# Substitutions in a nanobody designed against 4a-hydroxytetrahydrobiopterin dehydratase

The target was 4a-hydroxytetrahydrobiopterin dehydratase from Myxococcota: MAKKVDDDAIAAFLKGAEDWSREGDSIVRDFKAASDRDAVRAIGRIADLAIGANHHPELTWVYDSLHIVLSTHDVGGLTKKDLHLAGCIDDVLADTPSA

The starting nanobody, numbered sequentially along its chain, was: QVQLVESGGGLVQAGGSLRLSCAASGRTISTYDMGWFRQAPGKERDIVAAIDLIGDDTYYADSVKGRFTISRDNAKNTVYLQMNSLKPEDTAVYYCNAQREDPGFTEYVESWGQGTQVTVSS

Computed backbone of the complex, before any changes:
Amino acid sequence: MAKKVDDDAIAAFLKGAEDWSREGDSIVRDFKAASDRDAVRAIGRIADLAIGANHHPELTWVYDSLHIVLSTHDVGGLTKKDLHLAGCIDDVLADTPSA
Amino acid sequence: QVQLVESGGGLVQAGGSLRLSCAASGRTISTYDMGWFRQAPGKERDIVAAIDLIGDDTYYADSVKGRFTISRDNAKNTVYLQMNSLKPEDTAVYYCNAQREDPGFTEYVESWGQGTQVTVSS
């Protein structure tokens, strides 16, 4: 059963996760790749993570830029699944050429 | 890949206290579950304590409950083990551990520190 993470725990998480910020019931990250080709490659890798986790971010892609949103709709907020997936996404983006 | 470096070990008399630190670099620990393990000569490496990525779920081995406290400070990228009322049986090399499932790649991401020696004398 997915458990909603409370606000204080999310704040503590974000103190160490500088690339993510909270927006309402979600955490969000923006990323600018070195090229549109690099952005597309990152999308593919993030999609593989999402499929494997059975937990899907919202992804917006414009040219070389990605906007990534994580939330758990079932609980109207964030779960540990969102936070773990954020870490996996960070690893993908760390290996992606950036502007 | 997160790199972990333990410190704070040493020689202490029974009944004393030590605080171990595990400094992480390369990646933030905010997305990792963290743990402390120990290994005495001739024995297997055993879990001592664990704390999840948000700090709301902790585990302690029965032999250390009430004496040891694990904590994390994501802002400093560091995990601690406060060890009170130390006993000679606590003598071991203590290792910091970071874990996270990577379900997209079906890999278990795990990192270990080099260890720090704790010696408790009578």

All structures and outcomes below reflect a computational model's assessment of the interface, and none was measured in a laboratory.

## CDR1 and its neighbouring loops

The first variant carried S30I in CDR1, where Ser30 lay against target Phe13 and Gly16 and hydrogen-bonded to the Phe13 backbone. The substitution was predicted to be deleterious. Ile30 reached target Ala17, but its hydrogen bond was gone, as was the one from binder Thr28 to target Gly16. In this setting, the added packing apparently did not repay those losses.

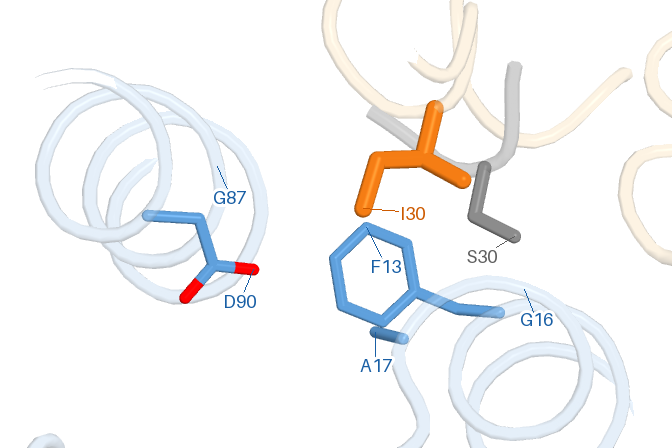
S30I is shown near target Phe13, Gly16 and Ala17, with the old side chain gray, the new one orange and target residues blue. Dashes in these pictures mark polar contacts in a single prediction; the description keeps to bonds found in a majority of the models.

T28I, D56W and P103G together replaced a hydrogen bond to target Gly16, a salt bridge to Lys80 and a contact with Ala53, respectively. The combination was predicted to destabilize the complex. Trp56 found target Lys3, Lys4 and Val5, but both polar links disappeared and Gly103 only grazed the surface. Any of these losses could have been responsible.

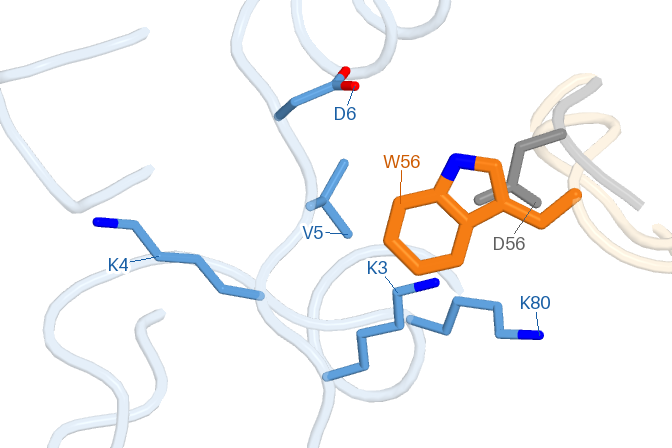
D56W is shown with target Lys3, Lys4, Val5 and Lys80.

Y32F removed the hydroxyl from a CDR1 tyrosine that just brushed target Asp91. It was predicted to be harmful. Phe32 made no lasting contact, although so small a difference hardly explains the result.

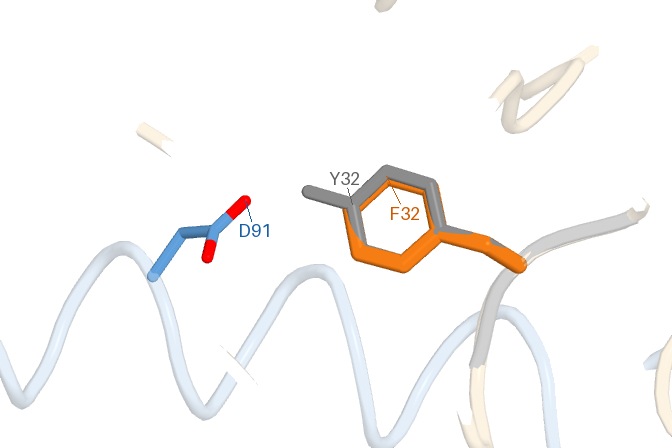
Y32F is shown beside target Asp91.

## The surface around target Lys80, His84 and Asp91

The next variant combined D52S and L53V in CDR2 with R100T in CDR3. Asp52 had paired with target Lys80, Leu53 had covered Lys80, Leu83 and His84, and Arg100 had lain along His84, Gly87 and Cys88 while pairing with Asp91. The set was predicted to be strongly deleterious. The nanobody could not be placed reliably, perhaps because two salt bridges were removed at once.

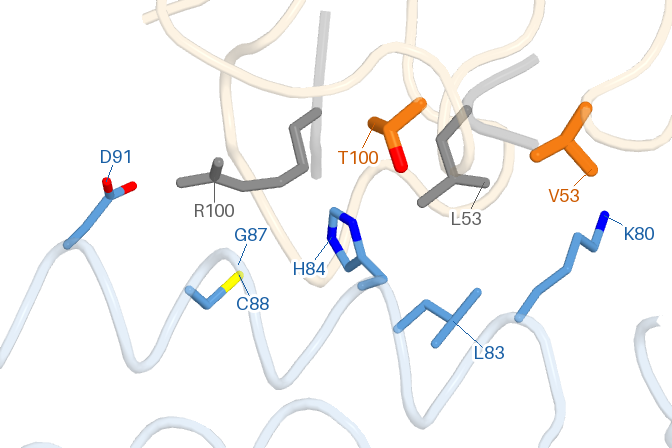
R100T and L53V are shown with target Lys80, Leu83, His84 and Asp91.

I54W enlarged a CDR2 residue that sat against target Val5, Ala9 and Lys80. This was predicted to destabilize the complex severely. No dependable binding mode emerged, suggesting that the indole was too large for the site.

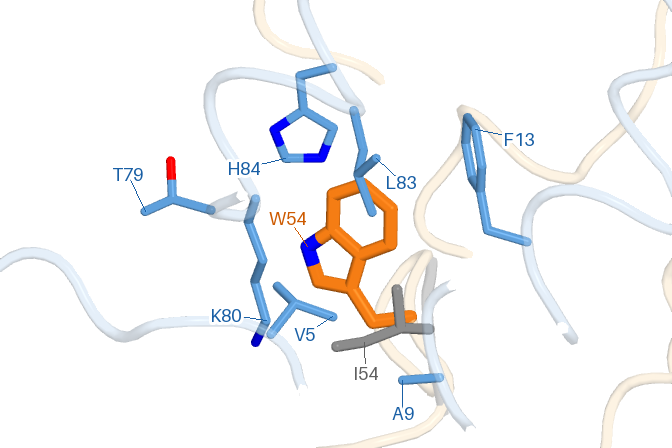
I54W is laid onto the earlier design's pose, near target Val5, Ala9 and Lys80.

In CDR1, R27F replaced an arginine that rested on target Asp90 and formed a salt bridge with Asp91. A very harmful effect was predicted, and the nanobody's position became uncertain. A neutral ring probably could not stand in for a positive charge beside two carboxylates.

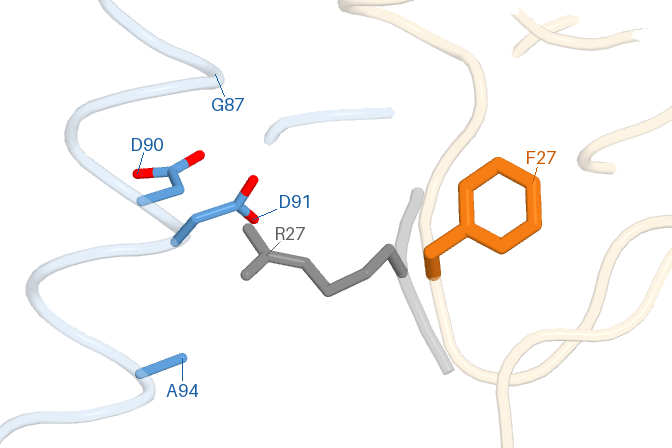
R27F is shown with target Asp90 and Asp91.

R27N changed the same arginine, alongside Y32I and G104A, whose original residues skimmed target Asp91 and the Asp48, Leu49 and Gly52 patch, respectively. The variant was predicted to be deleterious. Asn27 hydrogen-bonded to target Asp91, Ala104 met Gly52, and Ile32 had no stable partner. Trading a salt bridge for a hydrogen bond may have been costly, but that change was not isolated.

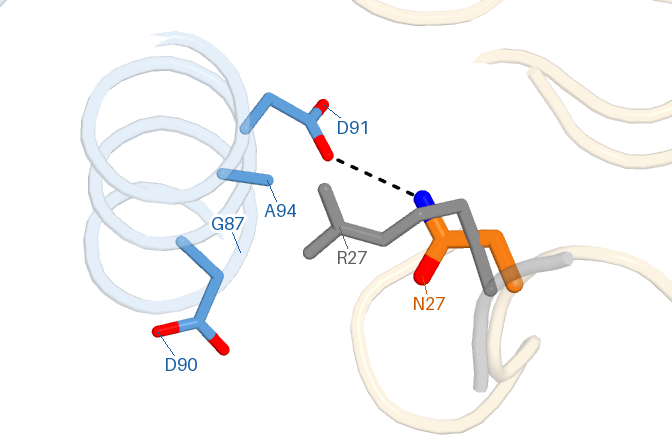
R27N is shown near target Asp90 and Asp91.

D33L, L53Y and D102W came next. Binder Leu53 had contacted target Lys80, Leu83 and His84, whereas Asp33 had only approached His84, and Asp102 had brushed Leu49 and Cys88. Together they were predicted to be very harmful. No credible arrangement was found, possibly because of the combined bulk.

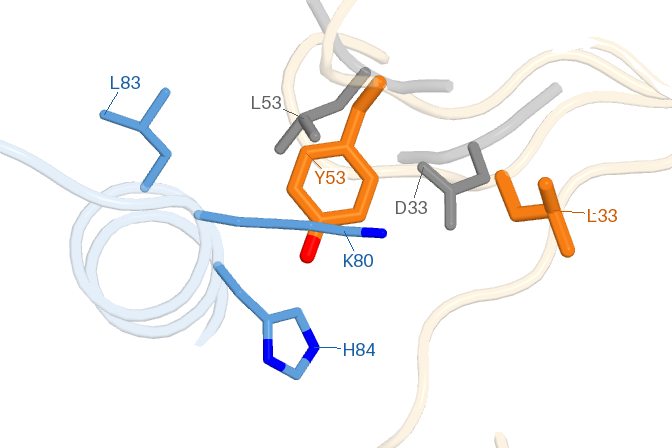
L53Y and D33L are shown with target Lys80, Leu83 and His84.

R27K, D52W and R100Y altered both arginines that paired with target Asp91 and one aspartate that paired with Lys80. They were predicted to destabilize the complex greatly, leaving its geometry unresolved. Disrupted charge pairing was a likely cause, though the conservative lysine could not be judged separately.

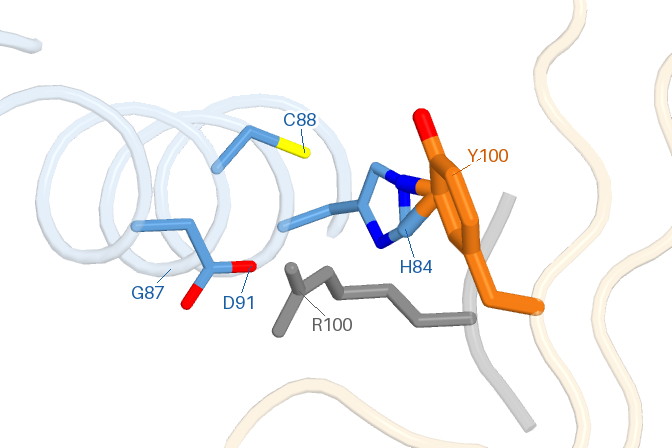
R100Y is shown with target His84, Gly87, Cys88 and Asp91.

D33V on its own replaced the CDR1 aspartate at the edge of target His84. It was predicted to be harmful, so the starting design remained the incumbent. Val33 held no steady contact, and binder Arg100 lost its packing against target Gly87, while Glu101 and Pro103 of the binder gained contacts. These mixed changes offered no clear explanation.

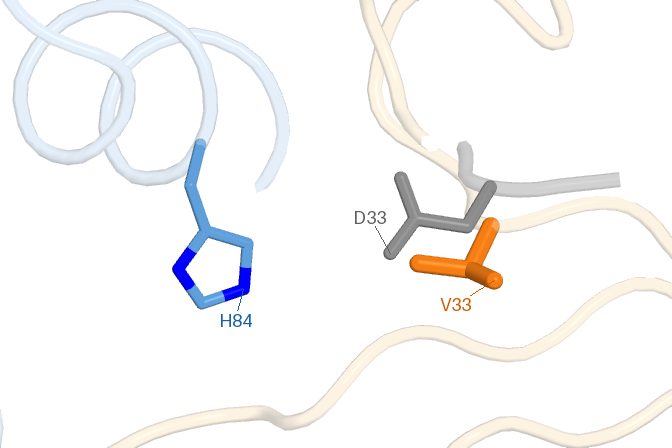
D33V is shown beside target His84.

T31S removed a methyl group from a CDR1 residue that pressed against target Phe13 and Gly87. The substitution was predicted to be beneficial, and this variant became the incumbent. Ser31 itself touched the target only lightly, but binder Arg27 gained a salt bridge to target Asp95, the Glu101 backbone bonded to target His84, and Pro103 reached target Leu49. The smaller side chain may have let the loops settle more favorably.

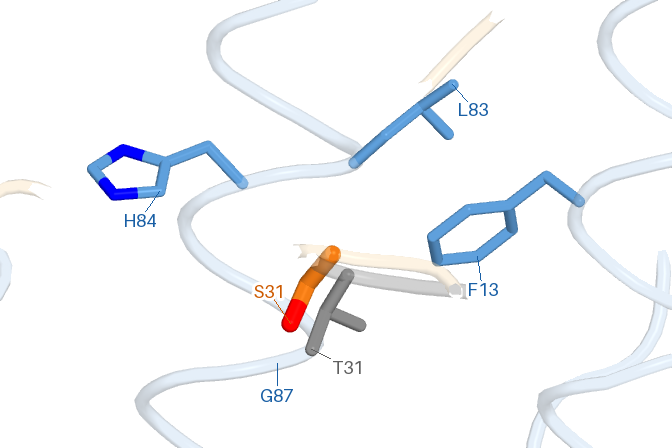
T31S is shown with target Phe13, Leu83, His84 and Gly87.

On this background, R100E reversed the charge of a residue that contacted target His84 and Cys88, bonded to the Gly87 backbone and paired with Asp91. The reversal was predicted to be strongly deleterious. No trustworthy placement remained, consistent with losing those interactions and bringing a carboxylate toward target Asp91.

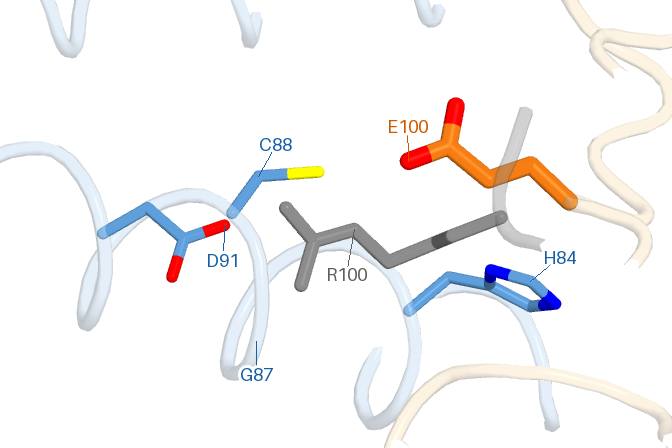
R100E is shown with target His84, Gly87, Cys88 and Asp91.

R100G removed the same side chain altogether. Severe destabilization was predicted, again without a defined binding mode. Since glycine is uncharged, repulsion could not account for both results, and the arginine's own interactions probably mattered.

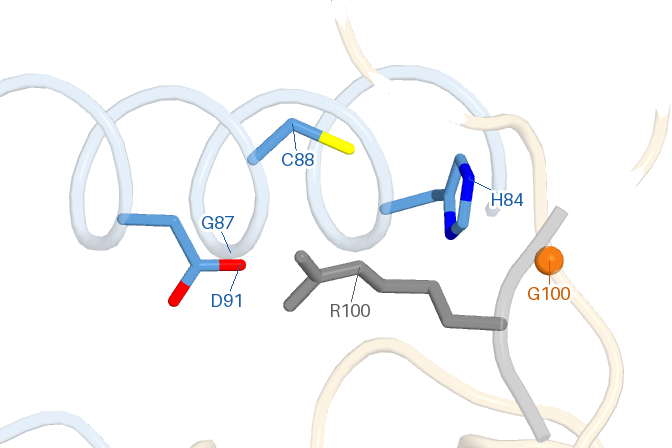
R100G is shown near target His84, Cys88 and Asp91.

## Target Phe13 and the flanks of the interface

S30I was then made in the Ser31 incumbent, where binder Ser30 touched target Phe13 and Gly16 and hydrogen-bonded to both backbones. Here it was predicted to be helpful, and it was carried forward. Ile30 covered target Phe13, Gly16 and Ala17, while binder Ser31 closed onto target His84 and Gly87. The same substitution had been unfavorable beside Thr31, which suggests that two adjacent β-branched residues fitted poorly and that serine left room for the isoleucine.

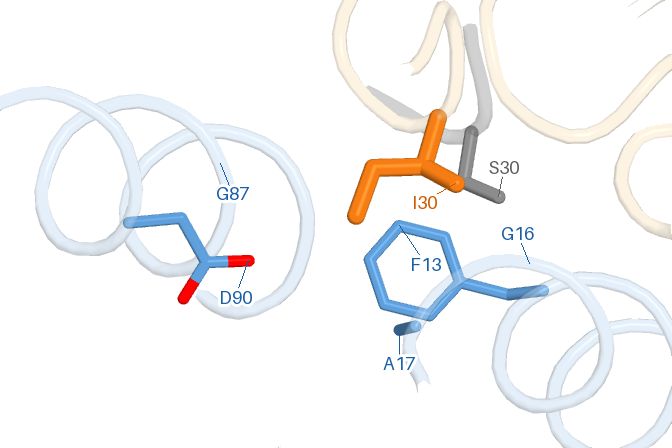
S30I is shown with target Phe13, Gly16 and Ala17.

L53F placed an aromatic ring where the CDR2 leucine met target Lys80, Leu83 and His84. It was predicted to be neutral, and the incumbent was kept. Phe53 preserved those contacts and added target Phe13, but the backbone bond from binder Glu101 to target His84 was lost, perhaps cancelling the gain.

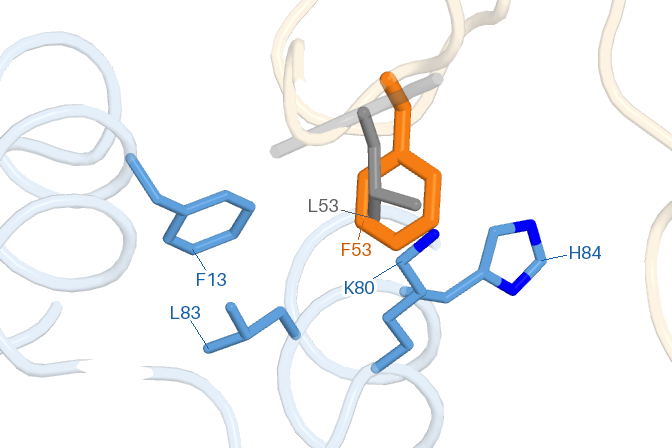
L53F is shown with target Phe13, Lys80, Leu83 and His84.

L53F was also combined with E101Y and G104K in CDR3, where Glu101 had bonded to target His84 through its backbone and Gly104 had hovered near target Asp48, Leu49 and Gly52. This variant was predicted to stabilize the complex and became the incumbent. Phe53 again reached target Phe13, Tyr101 kept the backbone bond, and Lys104 formed a salt bridge with target Asp48, although a few packing contacts were lost elsewhere. The new charge pair plausibly contributed, but neither CDR3 substitution was tested alone.

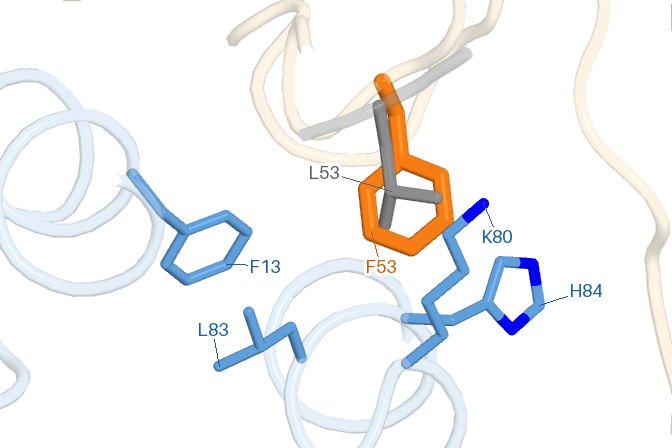
L53F, one of this variant's substitutions, is shown with target Phe13, Lys80, Leu83 and His84.

S31V replaced the CDR1 serine, which now rested on target His84. The change was predicted to be deleterious and was not retained. Val31 touched target His84 and Gly87, but binder Ile30, Ala75 and Arg100 lost contact with target Ala17, Lys15 and His84, respectively. Like threonine, the branched valine may have held nearby residues away from the surface.

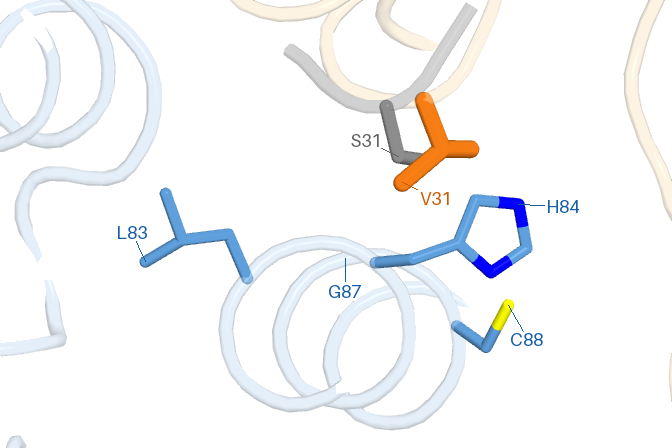
S31V is shown with target His84 and Gly87.

## The interface as a whole

The best design carried S30I, T31S, L53F, E101Y and G104K, which together were predicted to stabilize the complex greatly relative to the start.

Its sequence was: QVQLVESGGGLVQAGGSLRLSCAASGRTIISYDMGWFRQAPGKERDIVAAIDFIGDDTYYADSVKGRFTISRDNAKNTVYLQMNSLKPEDTAVYYCNAQRYDPKFTEYVESWGQGTQVTVSS

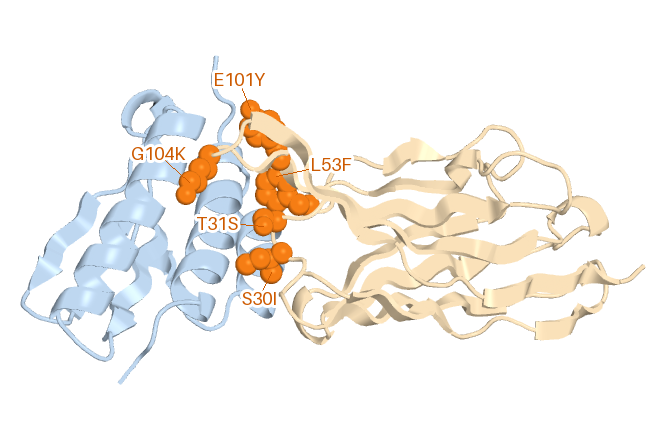
The final complex is shown with the target pale blue, the binder pale orange and the side chains that differ from the start as orange spheres.

The predictions favored a binder that matched the charges on the target's helices. Binder Arg27 paired with target Asp91 and Asp95, and Arg100 with Asp91, and every variant that replaced either arginine fared worse. Binder Asp52 and Asp56 met target Lys80, and Lys104 met target Asp48, although these three positions were only ever changed in combinations.

Between the charges, the predictions favored closely fitted nonpolar side chains on the binder: isoleucine at 54, leucine or phenylalanine at 53, and isoleucine at 30 when a small serine occupied 31. They argued against tryptophan at 54, β-branching at 31, phenylalanine at 32, valine at 33, and giving up a salt bridge in exchange for hydrophobic bulk.